The starting design is a nanobody (VHH) of 113 residues, set against a DUF2513 domain-containing protein from Sphingomonadales; the target sequence used here may be one domain of a longer protein. Every structure and every outcome below is computed, not measured, so the real molecules may behave differently at the bench.

Target sequence: MKRDMDLVRAILLKIEGHPTPTVEGYLEVDGYEQGPIHHHIDLLKQAGFVDAFCAMDANTEYGFLFQDVSLTWQGHEFLGTVRDPEIWQKTKAGAAKVGAWSVSIVAELAKGFVLQKMTTLGLPVGA

Starting design: QVQLQESGGGLVQPGGSLRLSCAASGTTIRLKVFGWYRQAPGKERELVASIFRSGSTEYAESVEGRFTISRDNVKNTLYLQMNSLKPEDTAMYYCRDLFSGSWGQGTQVTVSS

In silico complex, binder last:
Amino acid sequence: MKRDMDLVRAILLKIEGHPTPTVEGYLEVDGYEQGPIHHHIDLLKQAGFVDAFCAMDANTEYGFLFQDVSLTWQGHEFLGTVRDPEIWQKTKAGAAKVGAWSVSIVAELAKGFVLQKMTTLGLPVGA
Amino acid sequence: QVQLQESGGGLVQPGGSLRLSCAASGTTIRLKVFGWYRQAPGKERELVASIFRSGSTEYAESVEGRFTISRDNVKNTLYLQMNSLKPEDTAMYYCRDLFSGSWGQGTQVTVSS
């Protein structure tokens, strides 16, 4: 199943915008099928950015589904860096140059561009 | 100028082990996100292992449990310990700062019965 950086960001935004910290049941993201959504929830969970209950389903093509997703502390921090559209575009371009990406690699790129932006604006870094 | 010198490749039988080294100058490995790529004949380069500034590591699914990336911050050297080698691990192996663009000459690993 093809990895989609924009779906990673869309999942985080959807969870954050939910009225409660935990999204009861299955997460829905406009414009995406459940298969890709669950695959990307798995990637985010592996990176430590979301918590979710994993239910095995031998009758589906992907073999498992995620329910009751919520953001971890690290997930909130990551979303904070990639919410800025300028940072997000630079992060996507940087990930393309790496040639393969993981959520952890994307997070490191985004942090780097935030620090670069702060330095360019004359803001304190590491203070 | 950044210079990366890969070494430690060779011919090995299936199930064998090799340890690759990458000596760096002009860059500091612990301050960057470094990794190992490989390129098999007729294929594109693929990232197989990464080590982050924190020291945490990630692996491609095809090598997880068999390969271990590490670094020696005093020697400014990156390592790849490759165990339980398979014929499909045959490739040219390169170290690289994941976010900068330079490639070295690499070191050849050949796994053959």

The nanobody sits against a mostly helical patch of the target that runs from K97 to Q116, with A100 and S102 in a loop. The patch is mixed in character: V98, I105, L109 and F113 are greasy, E108 carries a negative charge, and K97 and K111 carry positive ones. In the starting pose, the binder's CDR3 places L98 on the target's V98 and I105, and F99 on V98, E108 and L109. From CDR2, F52 lies over S104, I105 and E108, R53 forms a salt bridge with E108, and E58 hydrogen-bonds to S102 and S104. V33 in CDR1 also rests on E108, and the framework residue Y37 uses its side chain to hydrogen-bond to the backbone of the target's V98.

The first mutant carries one substitution in CDR3, F99->W. The old phenyl ring touches the target's V98, E108 and L109. W99 keeps the aromatic character but is bulkier. The mutant is predicted to destabilize the complex strongly, and the best design so far is unchanged. The model finds no placement it trusts, so there are no new contacts to read. The larger ring system may simply be too big for the space that F99 fills.

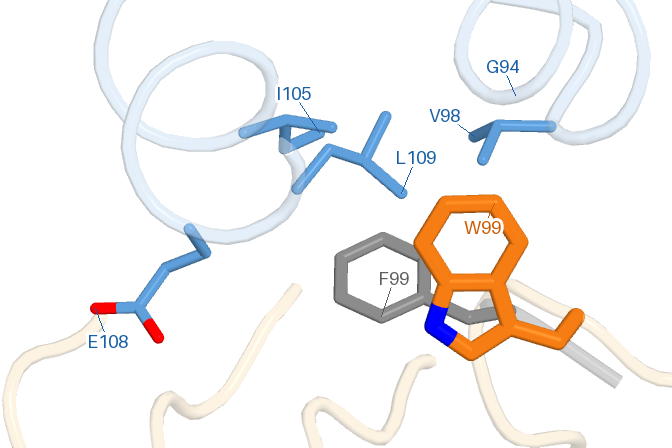
F99W laid onto the earlier design's pose, with the old side chain gray, the new one orange and the target's residues blue, including V98, E108 and L109. The close-ups each come from a single predicted structure, whose polar contacts are dashed; the text goes by what most predictions agree on, which may be fewer bonds.

Next comes F52->V in CDR2. F52 covers the target's S104, I105 and E108, and valine offers a much smaller, non-aromatic surface at the same point. This mutant ranks far worse than the best design so far, which stays in place. Again the binder has no reliable position on the target. A likely reason is lost size: V52 cannot cover as much of the helix as the phenyl ring does.

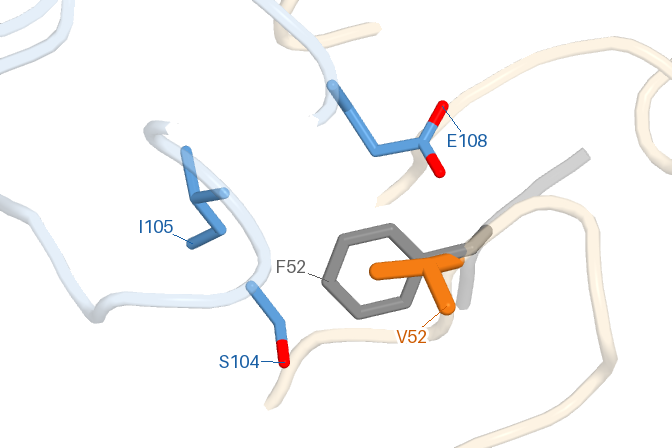
F52V beside the target's S104, I105 and E108.

The next mutant combines three substitutions: V33->Y in CDR1, with R96->A and L98->F in CDR3. V33 rests on E108, R96 only grazes K97, and L98 lies on V98 and I105. Together they are predicted to destabilize the complex by a wide margin, and none is kept. The predicted pose is too uncertain to yield contacts. Two of the changes add bulk at the interface, which may crowd it, but the combination cannot show which substitution does the harm.

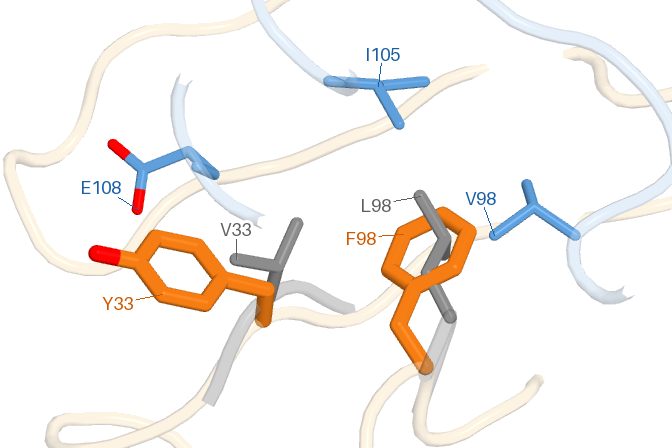
V33Y and L98F laid onto the earlier design's pose, near the target's V98, I105 and E108.

Another triple follows: T28->I in CDR1, S54->D in CDR2 and F99->Y in CDR3. T28 and S54 have no lasting contact with the target, while F99 holds its place on V98, E108 and L109. The mutant ranks far worse, leaving the best design so far as it was, and no dependable pose comes with it. Tyrosine is close to phenylalanine in shape but adds a polar hydroxyl, which may be unwelcome among greasy neighbors. That remains a suspicion, since the three changes arrive together.

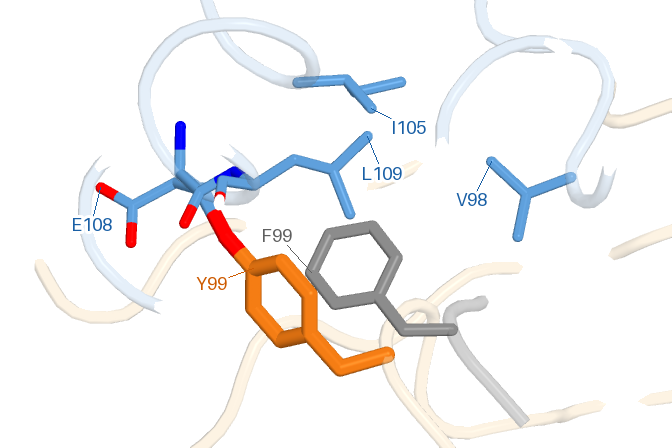
F99Y near the target's V98, I105, E108 and L109.

Now S50->F and R53->G in CDR2 are joined by F99->A in CDR3. S50 makes only slight contact with I105, R53 holds its salt bridge to E108, and F99 covers V98, E108 and L109. A strong destabilization is predicted, and the design is set aside. The model cannot settle the binder on the target. R53->G removes a charge partner for E108 and F99->A removes most of a greasy side chain, so either loss could contribute, as could the added bulk at position 50.

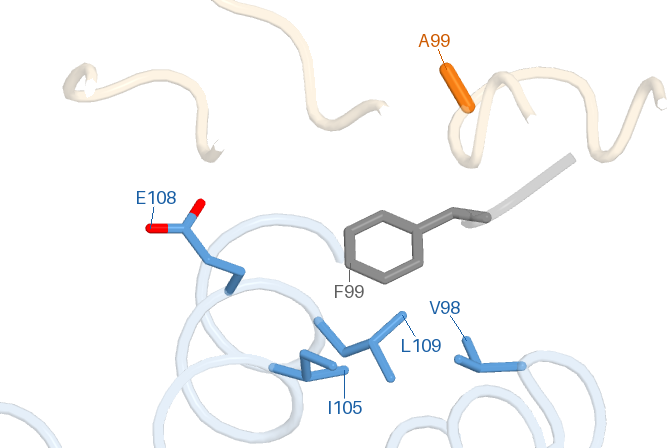
F99A laid onto the earlier design's pose, near the target's V98, I105, E108 and L109.

The next mutant brings V33->Y, F52->S and F99->W together. The three old residues all touch E108; F52 also covers S104 and I105, and F99 also reaches V98 and L109. Compared with the best design so far, this one ranks far worse and is dropped. No trustworthy contacts remain to compare. Serine at 52 is small and polar where a large greasy ring had been, a plausible cause, though the two bulkier side chains may matter as much.

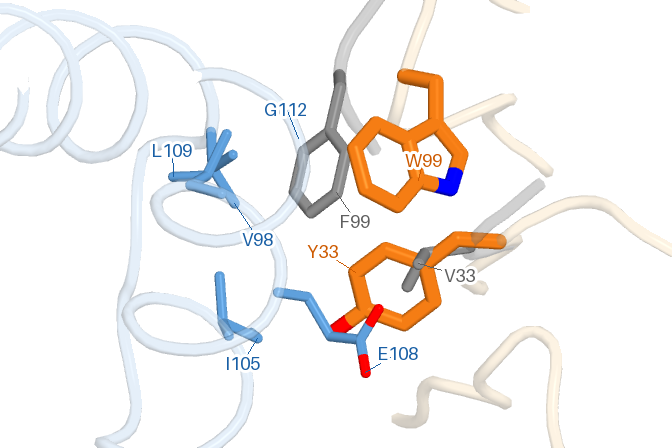
F99W and V33Y laid onto the earlier design's pose, near the target's V98, I105, E108, L109 and G112.

F99->K is then tried alone. The substitution replaces the ring on V98, E108 and L109 with a long, positively charged chain. It is predicted to destabilize the complex strongly, and F99 stays. The binder's placement is once more unresolved. Although E108 could in principle attract a lysine, the charge is probably a poor exchange for greasy contact with V98 and L109.

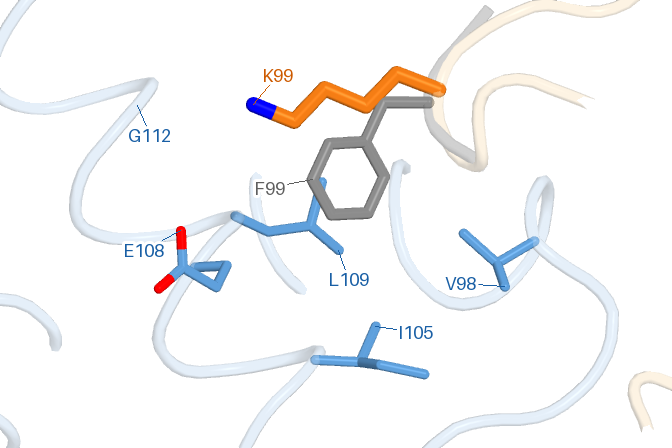
F99K laid onto the earlier design's pose, near the target's V98, I105, E108, L109 and G112.

R96->S, also in CDR3, trades a long charged side chain for a short polar one. R96 merely brushes the target's K97. The mutant ranks level with the best design so far, so R96 is retained. S96 has no steady contact of its own. Nearby, L47 now touches V98 and L98 reaches E108 and L109, while Y37 loses its hydrogen bond to the V98 backbone. These gains and losses may roughly cancel.

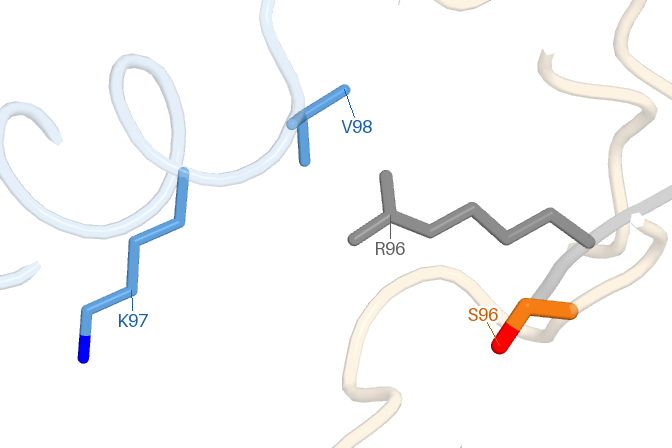
R96S near the target's K97 and V98.

In CDR1, K32->N removes a positive charge from a residue with no steady contact with the target. This mutant is predicted to stabilize the complex and becomes the best design so far, so N32 is carried forward. N32 does not touch the target either. Elsewhere, the side chain of R96 now hydrogen-bonds to the backbone of K97, and F99 gains F113 while giving up E108. L98 loses I105. The benefit therefore seems indirect, and the contacts do not explain how position 32 brings it about.

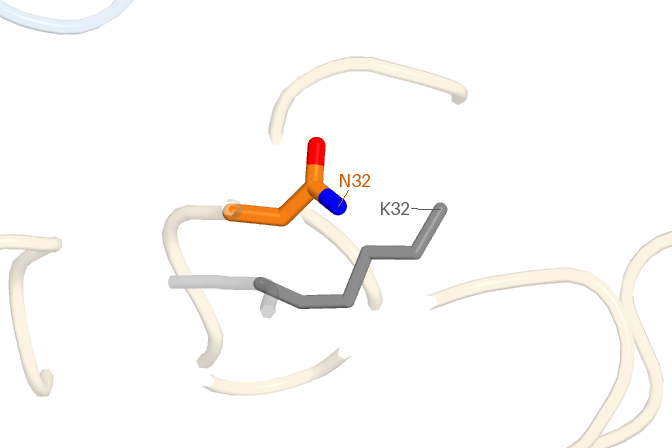
K32N, where no target residue is close enough to be drawn.

With N32 in place, V33->P is tested. V33 rests on the target's E108, and proline is another compact, nonpolar residue. The mutant ranks better and replaces the best design so far; P33 is kept. P33 still lies against E108, and the backbone of R53 now hydrogen-bonds to that same glutamate. This extra bond may account for the gain, since the contact at position 33 itself is essentially preserved.

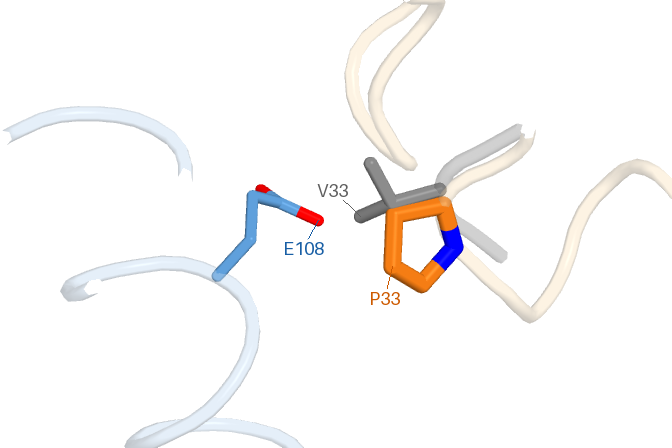
V33P beside the target's E108.

Three substitutions follow on this background: P33->V, R53->L and F99->M. P33 touches E108. R53 meets E108 through its backbone hydrogen bond, a side-chain hydrogen bond to the E108 backbone and a salt bridge. F99 now lies on L109, G112 and F113. The mutant ranks worse, and all three are left behind. V33 touches E108 and L109, L53 keeps the backbone bond but otherwise leans on K111, and M99 reaches G112, F113 and Q116. R96 also packs against K97, while E58 loses its bond to S104. An uncharged leucine cannot replace the salt bridge to E108, which may be part of the cost, but the changes are not separated.

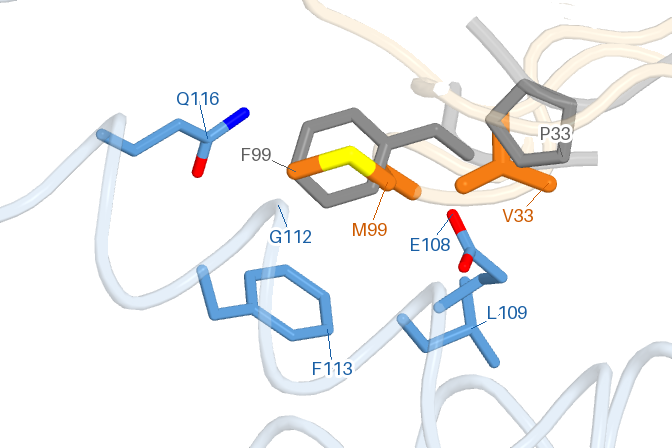
F99M and P33V near the target's E108, L109, G112, F113 and Q116.

S54->D now appears by itself. S54 has no steady contact with the target, and the substitution adds a negative charge in CDR2. The predicted effect is neutral, and the best design so far keeps S54. D54 finds no lasting partner either, which fits the absence of any clear change.

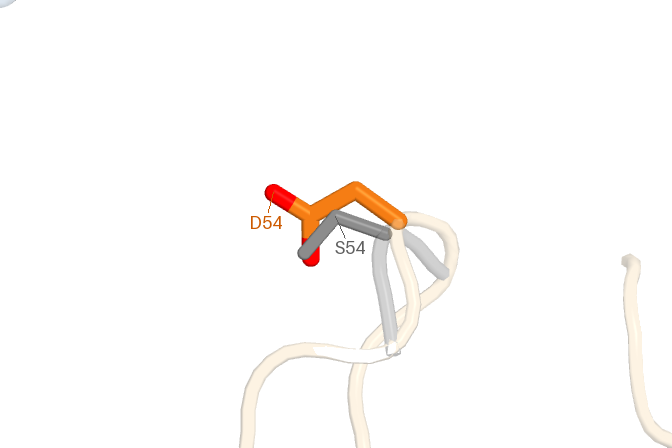
S54D, where no target residue is close enough to be drawn.

L98->M tests a more flexible greasy side chain in CDR3. In the current best design, L98 touches V98 and L109 only lightly. The mutant is predicted to destabilize the complex, and L98 remains. M98 actually packs against V98 more firmly, but the side chain of R53 loses both its salt bridge to E108 and its hydrogen bond to that residue's backbone. Losing this charge pairing probably outweighs the local gain.

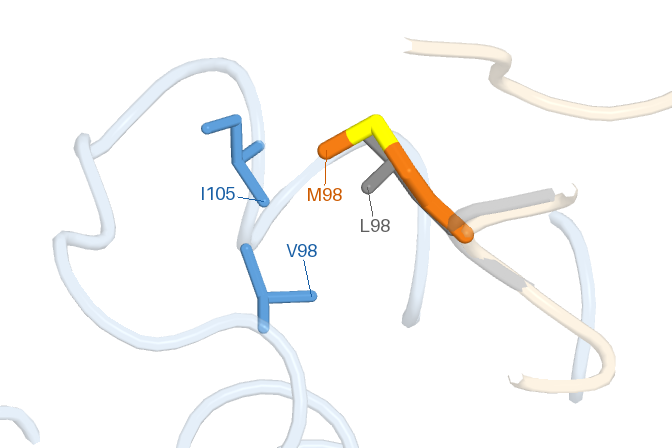
L98M near the target's V98 and I105.

At the neighboring position, F99->I swaps the aromatic ring for a smaller branched side chain. F99 covers L109, G112 and F113. I99 ranks worse than F99, so the phenylalanine stays. The isoleucine still reaches the same three residues, and Y37 adds contact with V98. Yet R53 again loses its side-chain hydrogen bond and salt bridge to E108. That loss is a reasonable explanation, perhaps along with the smaller greasy surface at position 99.

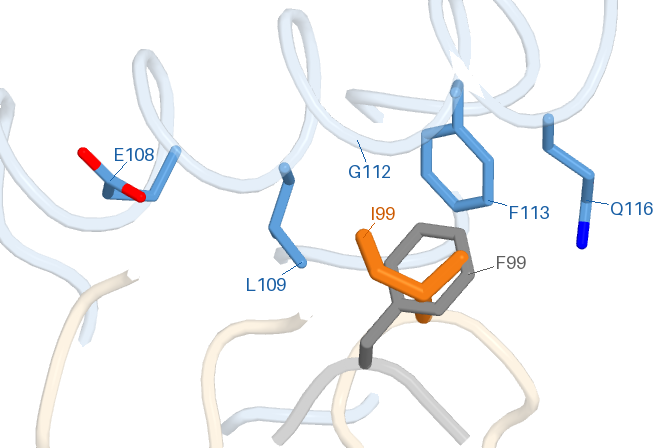
F99I near the target's E108, L109, G112, F113 and Q116.

L98->I returns to the previous position with a side chain of the same size but a different branching pattern. L98 only skims V98 and L109. Even so, the mutant ranks far worse, and the substitution is discarded. No confident placement emerges. The light contacts of L98 do not explain so large a penalty; the change of shape may matter, but nothing here shows how.

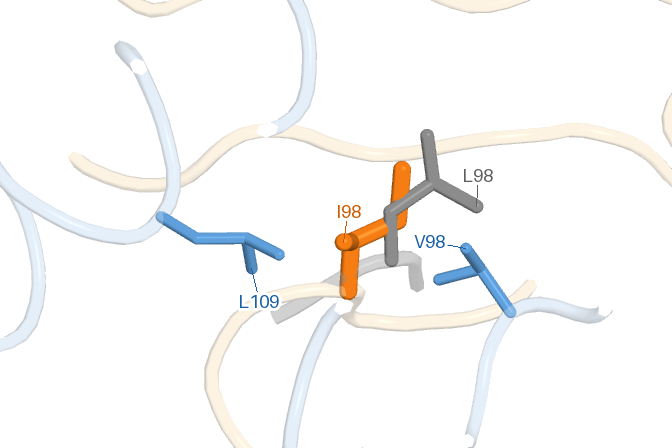
L98I near the target's V98 and L109.

In CDR2, S50->L puts a larger, greasy side chain where S50 just reaches the target's I105. The mutant is predicted to destabilize the complex, leaving the best design so far untouched. L50 does pack against V98 and I105, but the whole binder shifts. P33 moves from E108 to L109, F52 trades S104 for L109, and the R53 backbone loses its bond to E108. Y37 now hydrogen-bonds to the backbone of K97. The added bulk probably forces this rearrangement, and its new greasy contacts do not appear to repay the cost.

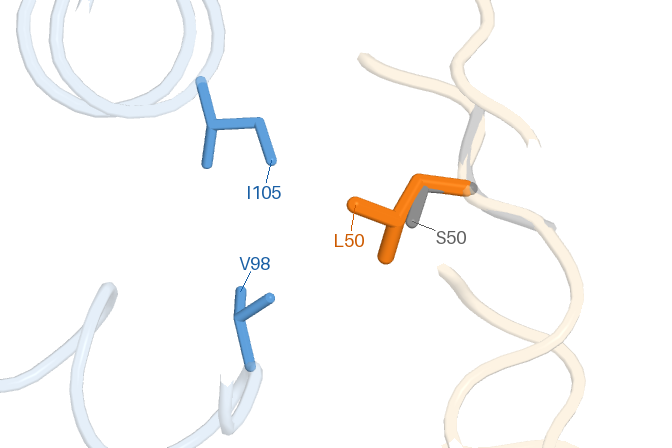
S50L near the target's V98 and I105, with the old binder laid onto the new pose.

P33->K places a positive charge opposite the target's E108, where P33 makes a compact nonpolar contact. On charge alone, the pairing looks attractive. The mutant nonetheless ranks far worse, and P33 is kept. The predicted pose is unreliable, so no salt bridge can be claimed. The long lysine chain may be too large for this close contact.

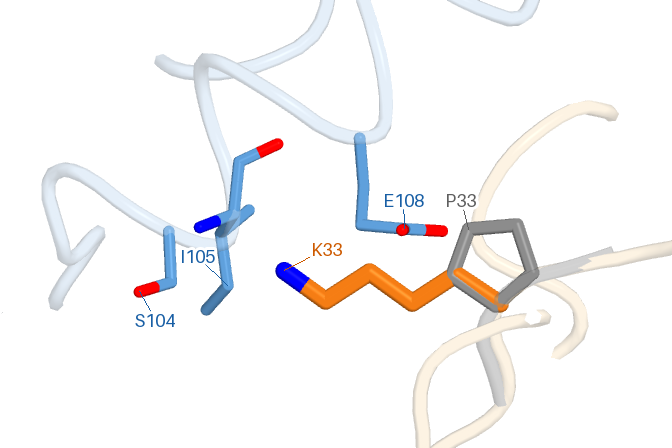
P33K laid onto the earlier design's pose, near the target's S104, I105 and E108.

The next mutant joins R53->T and S54->D in CDR2 with S100->T in CDR3. R53 holds E108 through its backbone bond, its side-chain bond to the E108 backbone and its salt bridge; S54 and S100 have no steady contact with the target. This combination is predicted to stabilize the complex and becomes the best design so far, with all three substitutions carried forward. T53 retains the backbone bond to E108, packs against that residue, and hydrogen-bonds through its side chain to E108 and K111. D54 and T100 still touch nothing steadily. Bridging two target residues with a short polar side chain may compensate for the lost salt bridge. S54->D alone was neutral on this same background, but the separate effects of R53->T and S100->T remain unknown.

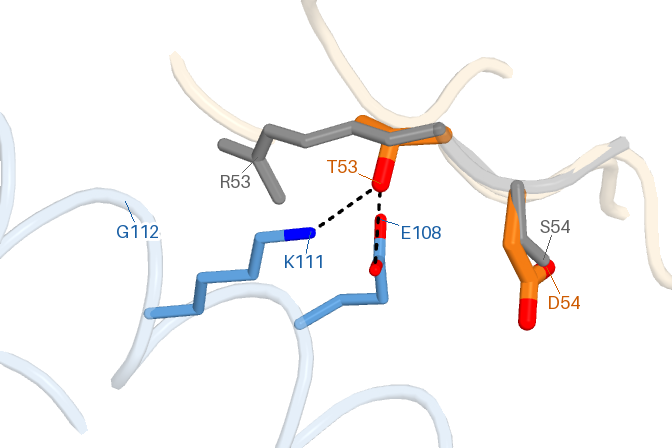
R53T and S54D near the target's E108, K111 and G112.

This last mutant is the overall best, carrying K32->N, V33->P, R53->T, S54->D and S100->T, and it ranks far better than the starting design.

Final design: QVQLQESGGGLVQPGGSLRLSCAASGTTIRLNPFGWYRQAPGKERELVASIFTDGSTEYAESVEGRFTISRDNVKNTLYLQMNSLKPEDTAMYYCRDLFTGSWGQGTQVTVSS

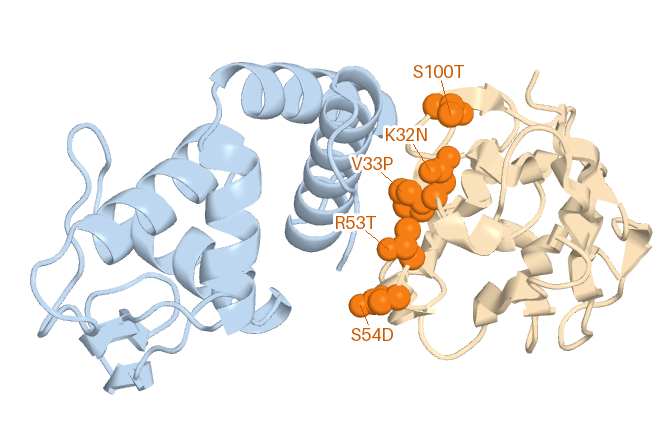
The whole final complex, with the target pale blue, the binder pale orange and the side chains that differ from the start shown as orange spheres.

The final pose is predicted with confidence, and it shows what this target seems to want from a binder. Near the greasy part of the patch, the predictions favor phenylalanine at binder position 99, over L109, G112 and F113. Tryptophan, lysine and isoleucine each rank worse when tried alone there, while tyrosine, alanine and methionine appear only in losing combinations. Leucine is favored at 98, beside the target's V98; methionine and especially isoleucine do less well. F52 should remain a large aromatic over S104, I105 and E108, since valine alone carries a heavy predicted cost.

Around E108, a compact nonpolar residue suits position 33, with proline ahead of valine and lysine strongly disfavored. Position 53 needs a polar side chain that can engage E108: arginine does so by charge, and threonine by hydrogen bonds that also include K111. Threonine's advantage is seen only in combination. Position 50 is best left small, because leucine shifts the pose.

Supporting polar contacts are worth preserving: E58 with S102 and S104, Y37 with the V98 backbone, and R96 with the K97 backbone, although R96->S is neutral in the starting design. Residues without direct contact can still matter, as K32->N suggests. The predictions advise against adding bulk or charge merely because a greasy or oppositely charged target residue lies nearby; a new contact helps only if the rest of the interface stays in place.